The target is the C-terminal region of a transcriptional regulatory protein from Eubacteriales.

Target sequence: MNPIINRKQDILYKDLAVDLTAHRVSRAGHELLLTPREFALLAVLVTHCDTALSRSQLLEAAWGYAFIGESRTVDVHINRLRRKLGLQNDIQTVYKVGYRLNSAN

Starting nanobody (VHH) binder, numbered sequentially along the chain: QVQLVETGGGLVQPGGSLRLSCAASGFTVGIYTNGWARQVPGKGLEWVSRIAIAGNTLYQDSVKGRFTISRDNAKSTVYLQMNSLKPEDTAVYYCAKAGFFSSFAGALWGQGTQVTVSS

Co-folded model of the target and the binder:
């Protein structure tokens, strides 16, 4: 099942529980610690599953930047998310476009 | 159902202030990018201000220093404080959820609230 947004604003992605209200993510009841910027980037990805998002779109939606000058920082945070959440095979680099979180089908 | 309702518009003299509110239902405002856009008579729709998921704010140059966007996640409400209003700020103001700054695609809009700045 793809991420499901409910009234409690929880999204389930594989074994991750993403609490969109509390800005927390957990696995098997244990919190995985993310910075506010890391969580914001995750939130954009899980709410736009299967959509390739450019670095500028990610900067804009997650962090409020209107220009590409911080695009390298997106790459750093994507790699942190992959590592911290074990999403190396789920957050796909889309060549010449950006990043996509693949549905967990 | 997901819904956005804008309030707080009205008639105000140049130099005056208004506070717009956007009540959201069916979602928590702090988990999406939120913003305000306006439709100025004779012009297309333009972004005014945004608040990103991380809390960072962005403003159109013409309103920087005069307008302040904020949100209250507990009340599921986004605000736009508008100070030092000018006649050119006259527009229908729309609250928006989940849009990209350079694109209105995918954004959910409210019904709008009229702001009129005139003597």

All structures and effects on binding described here are computed, and none has been tested by experiment.

## Variant 1: G30S

G30S in the binder's CDR1 is expected to leave affinity for the target about the same. The starting design cannot be placed reliably on the target. In the variant, S30 hydrogen-bonds to the backbone of target L20, rests against target H23 and bonds to H23 through its own backbone. These contacts bring no clear gain, and G30 stays.

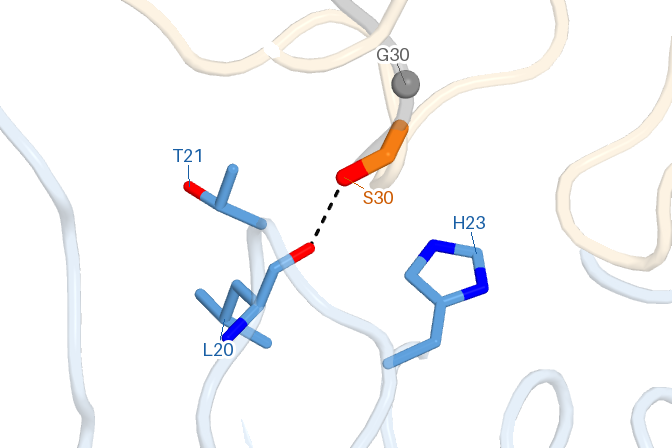
G30S is shown with the old residue in gray, the new side chain in orange and target L20, T21 and H23 in blue. Each close-up shows one of several predicted models, with close polar atoms joined by dashes; the text goes by what most predictions agree on, which may be fewer bonds.

## Variant 2: N56D

For N56D, in CDR2, the predicted change in binding is an increase. The design with N56 has no dependable binding mode, whereas D56 forms a salt bridge with target R37. Aspartate is close to asparagine in shape but carries a negative charge, so pairing with the arginine plausibly helps settle the loop. This variant becomes the best design so far.

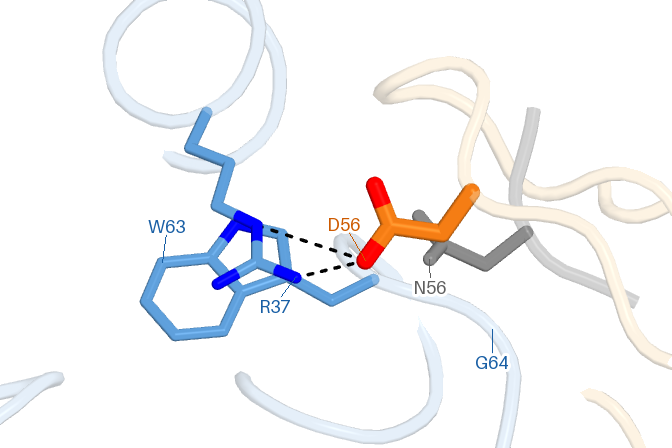
N56D is shown with target R37, W63 and G64.

## Variant 3: S103Y

Carrying S103Y in CDR3, the binder forms a modeled interaction that roughly matches that of the best design so far. Serine and tyrosine both only graze target E60, and binder S102 stops packing against that glutamate. The aromatic ring appears to find no useful surface, and the swap is not kept.

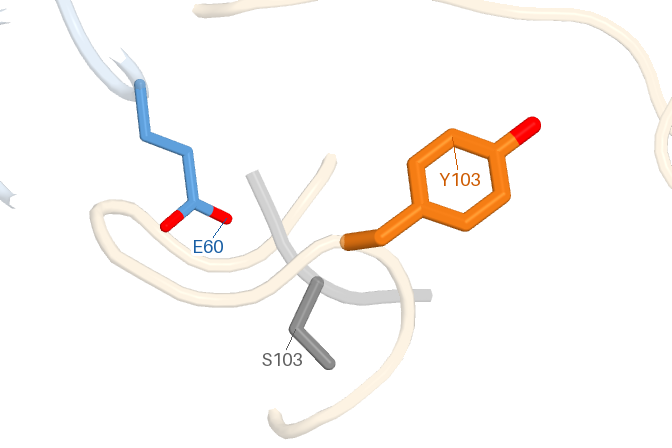
S103Y is shown with target E60.

## Variant 4: D56W

D56W in CDR2 is expected to lower affinity sharply. The carboxylate that pairs with target R37 is removed, and the binder no longer has a reliable placement. Charge loss need not be the cause, since the large, rigid indole may simply fit poorly here. D56 is retained.

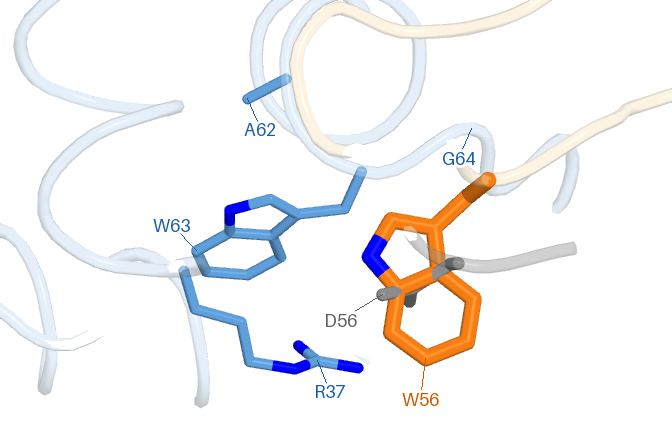
D56W is shown with target R37, A62, W63 and G64.

## Variant 5: I31L

For I31L, in CDR1, the computed effect on binding is a large decrease. Binder I31 lies against target L20, while the leucine variant yields no convincing complex. The two side chains are alike in size and hydrophobicity but branch at different carbons, which suggests that this site depends on shape. I31 stays.

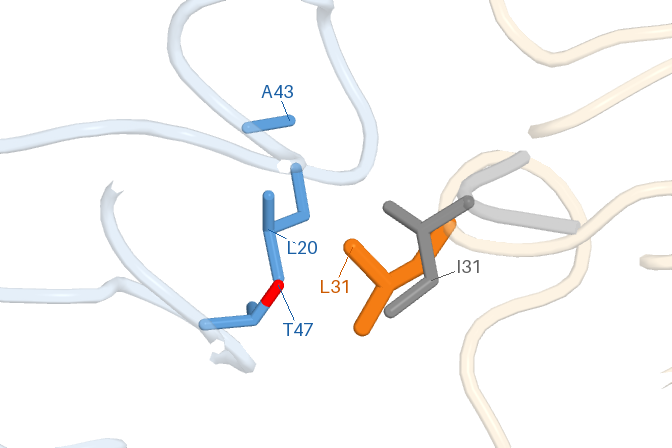
I31L is shown with target L20, A43 and T47.

## Variant 6: S102G

With S102G in CDR3, the predicted interaction is stronger than that of the best design so far. S102 packs against target E60 and hydrogen-bonds to its backbone, whereas glycine only brushes target E60 and A61. Elsewhere, binder R50 gains a salt bridge with target E60 and binder D56 gains packing with target W63, although binder F100 leaves target V44. Removing the side chain may let neighboring residues seat better. The swap is carried forward.

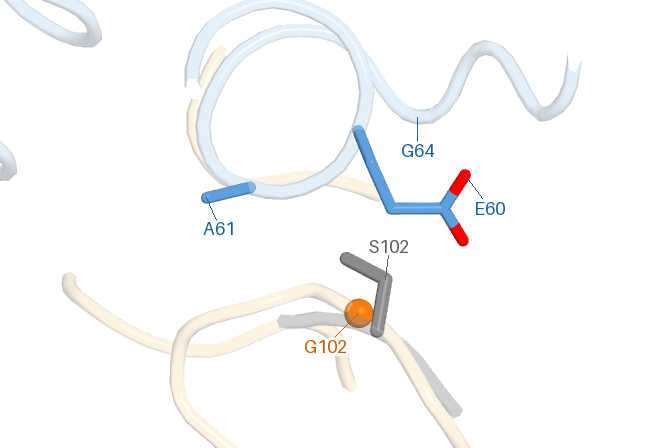
S102G is shown with target E60, A61 and G64.

## Variant 7: F100D

F100D in CDR3 is expected to raise affinity. The phenylalanine rests on target T47 and H48, while the aspartate hardly reaches H48. Binder F101 now leaves target Q57 and packs against target H48 and A61, and the salt bridge from binder R50 to target E60 is lost. The benefit may come from repositioning the neighboring ring, since D100 itself makes so little contact. The swap is kept.

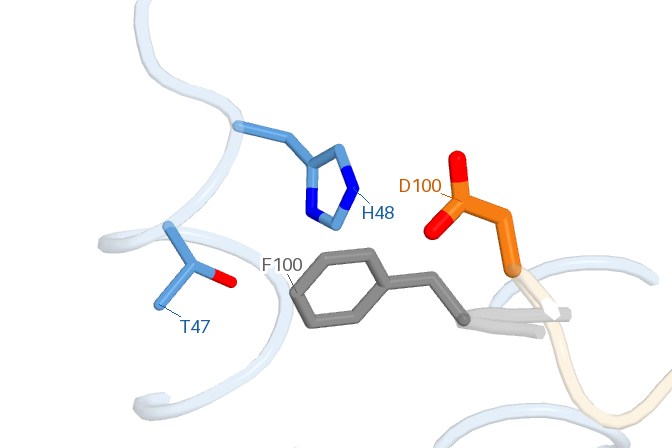
F100D is shown with target T47 and H48.

## Variant 8: I31Y

For I31Y, in CDR1, the predicted change in binding is a steep decrease. The complex in which I31 meets target L20 gives way to an uncertain placement. Tyrosine is larger and more polar, and together with the leucine result this points to a close fit around isoleucine, which is retained.

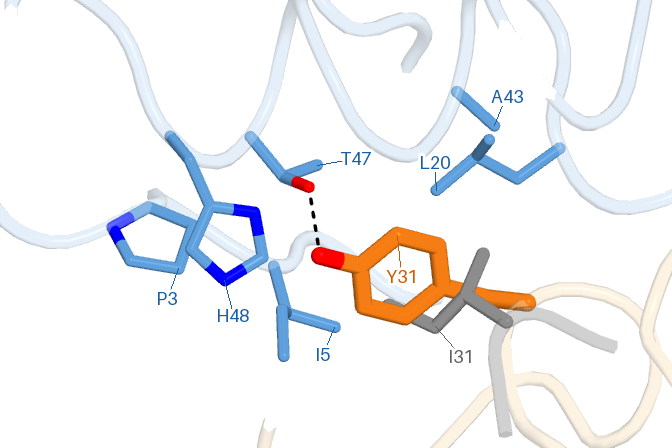
I31Y is shown with target P3, I5, L20, A43, T47 and H48.

## Variant 9: A54V

Carrying A54V in CDR2, the binder forms a far weaker modeled interaction than the best design so far. A54 sits against target R37 and W63 and shares a backbone-to-backbone hydrogen bond with target A62. With valine, no trustworthy pose emerges. Where the main chains approach so closely, there is probably little room for a branched side chain. A54 stays.

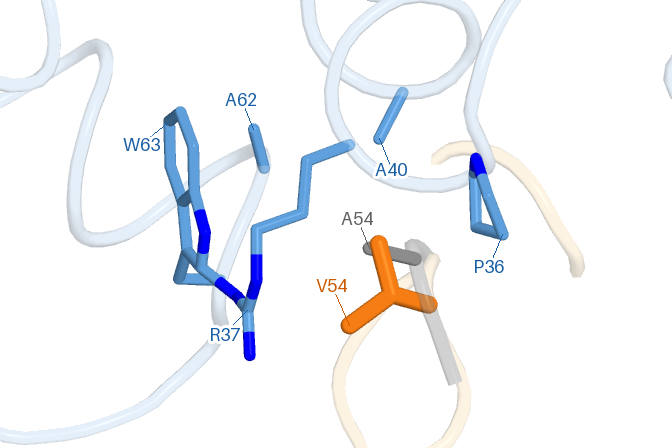
A54V is shown with target P36, R37, A40, A62 and W63.

## Variant 10: T28I

T28I in CDR1 is expected to raise affinity for the target. Threonine packs against target L20, and isoleucine keeps that contact while also reaching target Q9. Exchanging a hydroxyl for a longer hydrocarbon branch likely suits the nonpolar leucine and covers more of the adjacent surface. The swap joins the best design so far.

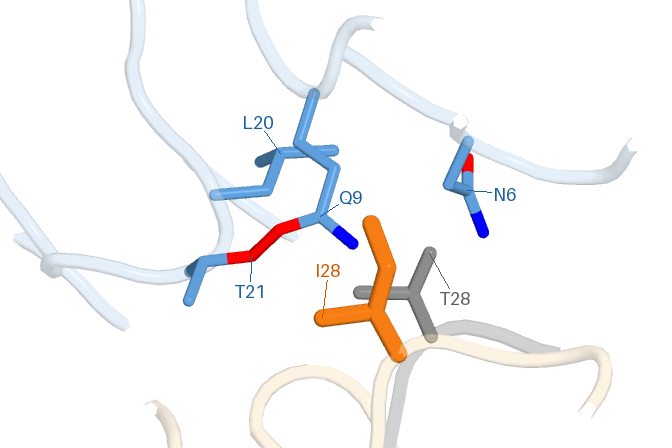
T28I is shown with target N6, Q9, L20 and T21.

## Variant 11: G26M

For G26M, in CDR1, the computed effect on binding is a decrease. Glycine makes glancing contact with target I5, and methionine finds no consistent partner. So small a difference in contacts does not explain the result, although the loop may rely on glycine's backbone freedom. G26 is retained.

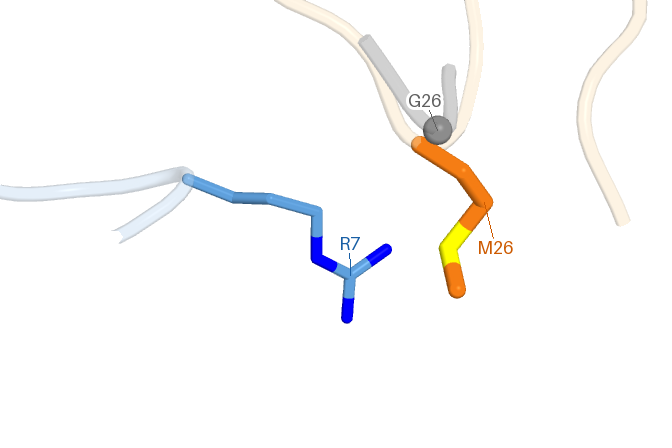
G26M is shown with target R7.

## Variant 12: G30Y

With G30Y in CDR1, the predicted interaction is much weaker than that of the best design so far. The backbone of G30 hydrogen-bonds to target H23, whereas Y30 only skims target Q9. The binder shifts on the target, separating its I28 from target L20 and its framework residue N73 from target T21. The ring seems too bulky for the original arrangement, and the swap is dropped.

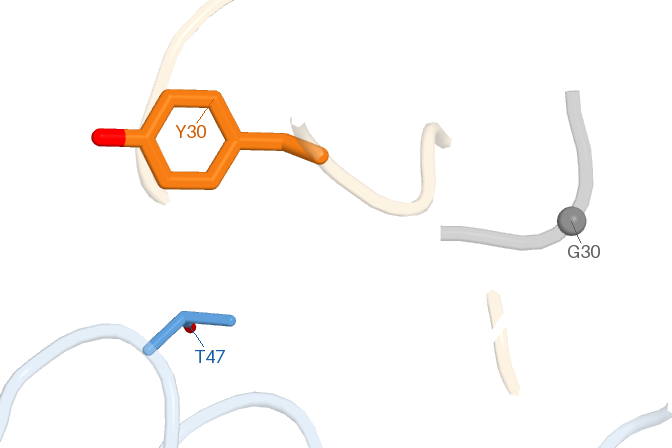
G30Y is shown with target T47, with the old binder superimposed on the new pose.

## Variant 13: A54T

A54T in CDR2 is expected to lower affinity. Threonine still packs against target R37 and W63 and adds target P36, but binder residues 53 and 54 both lose their main-chain hydrogen bonds to target A62. Binder D56 also loses its salt bridge with R37 and its packing with W63. As with valine, branching probably keeps the loop from lying close to the target. A54 stays.

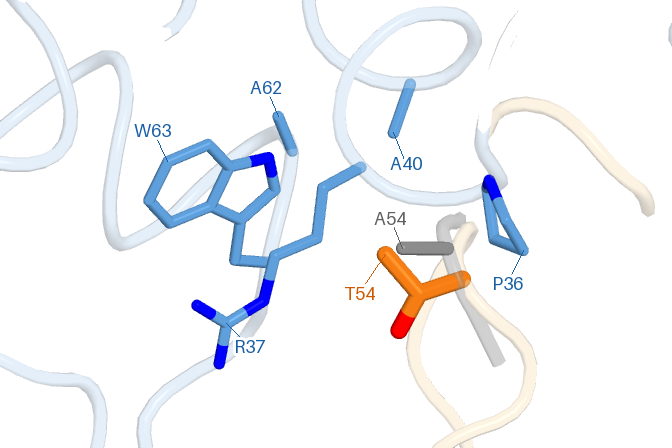
A54T is shown with target P36, R37, A40, A62 and W63.

## Variant 14: D56I

For D56I, in CDR2, essentially no change in binding is predicted. D56 pairs with target R37 and lies against target W63 and Y65, while isoleucine contacts target W63 and F67. Hydrophobic packing on these aromatic residues appears to make up for the missing salt bridge. With no clear gain, D56 is retained.

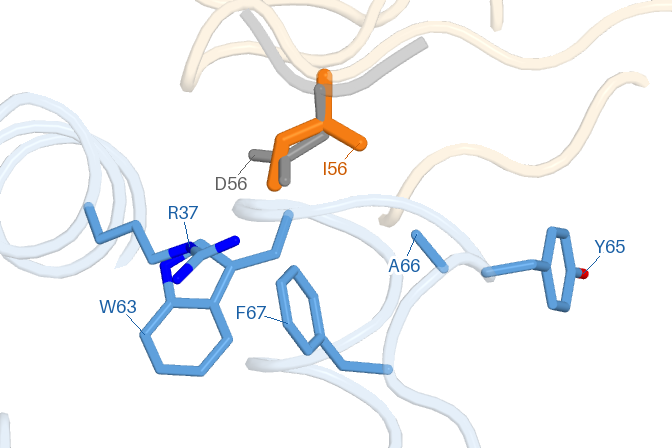
D56I is shown with target R37, W63, Y65, A66 and F67.

## Variant 15: G30H

Carrying G30H in CDR1, the binder forms a far weaker computed interaction than the best design so far. Glycine allows a backbone hydrogen bond to target H23, but the histidine variant cannot be positioned with confidence. Since serine is tolerated in the starting design and both ring-bearing residues fare poorly, size is the likely limit. G30 stays.

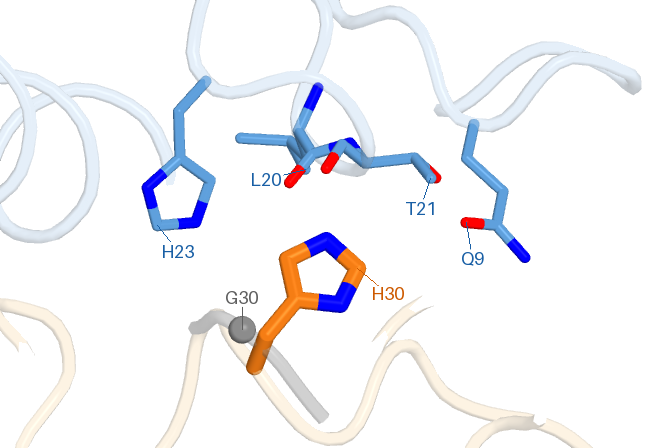
G30H is shown with target Q9, L20, T21 and H23.

## Variant 16: D56F

D56F in CDR2 is expected to leave affinity about intact. Phenylalanine gives up the salt bridge to target R37 and the contact with target Y65, packing instead against target R37, W63 and F67. Binder A54 loses its own contact with R37. Packing again seems to substitute for charge, and the earlier tryptophan result may mark a size limit. The swap is not kept.

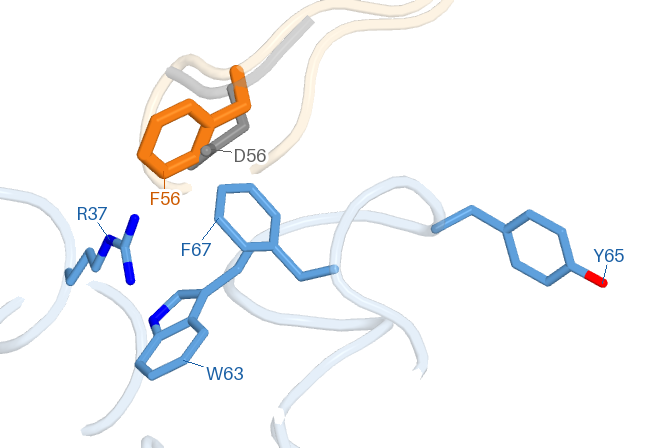
D56F is shown with target R37, W63, Y65 and F67.

## Variant 17: G102Q

For G102Q, in CDR3, the predicted change in binding is a decrease. Glycine lightly touches target E60 and A61. Glutamine packs against A61, but binder F101 loses its contact with that residue. The new side chain may displace a more useful neighbor, consistent with the advantage of glycine over serine. G102 is retained.

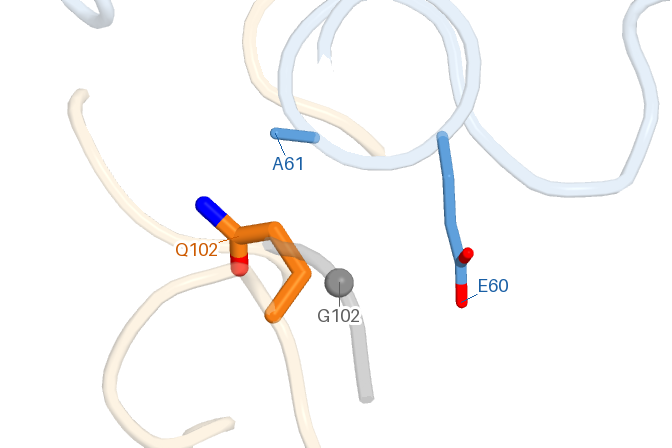
G102Q is shown with target E60 and A61.

## Variant 18: I53W

With I53W in CDR2, the modeled interaction is much weaker than that of the best design so far. I53 fits against target A40 and A62 and hydrogen-bonds to A62 backbone to backbone. The tryptophan variant has no well-defined placement, probably because the space beside these alanines cannot hold an indole. I53 stays.

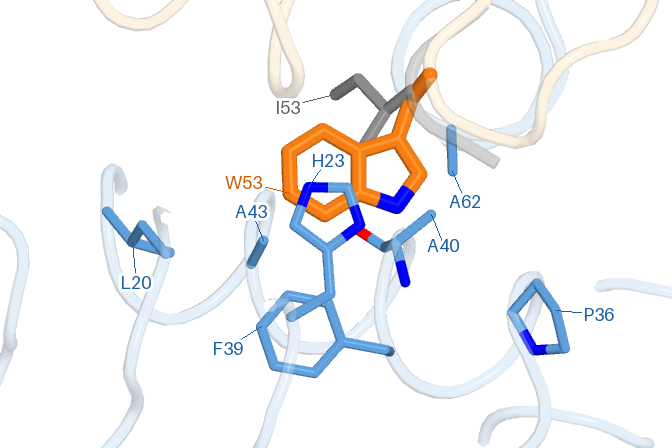
I53W is shown with target L20, H23, P36, F39, A40, A43 and A62.

## Variant 19: T33W

T33W in CDR1 is expected to lower affinity. Threonine grazes target E60 and A61, and tryptophan, despite its size, only grazes E60. Binder R50 gains packing with target Y65, but binder D56 parts from target W63 and binder F101 from target A61. The added bulk appears to disturb the adjacent loops, and the swap is dropped.

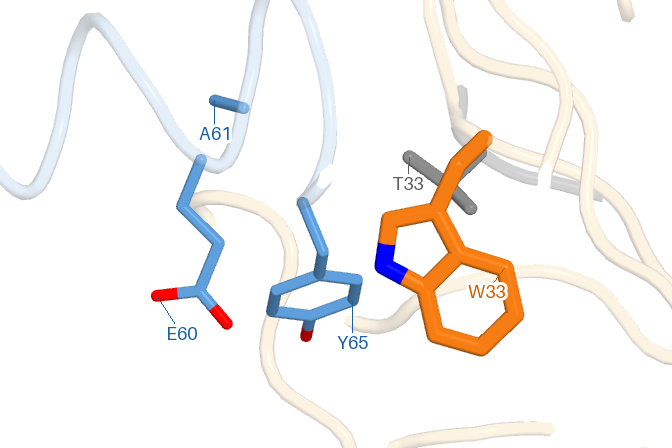
T33W is shown with target E60, A61 and Y65.

## Final design

The best design overall carries T28I, N56D, F100D and S102G. It is predicted to bind far better than the starting design, and its interface is modeled with confidence.

Final sequence: QVQLVETGGGLVQPGGSLRLSCAASGFIVGIYTNGWARQVPGKGLEWVSRIAIAGDTLYQDSVKGRFTISRDNAKSTVYLQMNSLKPEDTAVYYCAKAGDFGSFAGALWGQGTQVTVSS

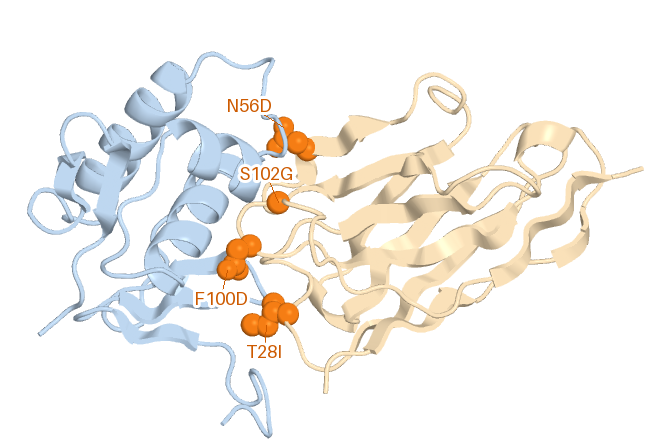
The final complex is shown with the target in pale blue, the binder in pale orange and the side chains that differ from the start as orange spheres.

## What the predictions favor

The predictions favor a CDR2 that lies close to the target, with the backbones of binder I53 and A54 bonded to that of target A62 and binder A52 against target W63. Position 53 suits an aliphatic side chain beside target A40, and position 54 a small, unbranched one. Position 56 is more permissive: aspartate pairs with target R37, while isoleucine and phenylalanine do about as well and pack against target W63 and F67.

In CDR1, isoleucines at 28 and 31 are favored against target L20. Position 30 is best kept small, with its backbone bonded to target H23, while binder N73 meets target T21. In CDR3, the aromatic ring of F101 provides the packing, on target H48, L53 and A61, and the favored neighbors are aspartate at 100 and glycine at 102, which make little contact themselves.

The swaps to avoid, according to these predictions, are rings at binder position 30, leucine or tyrosine at 31, branched residues at 54, tryptophan at 33, 53 or 56, and long side chains in place of the glycines at 26 and 102. Added bulk is disfavored where it costs the CDR2 backbone bonds, the packing on target L20 or the seating of binder F101.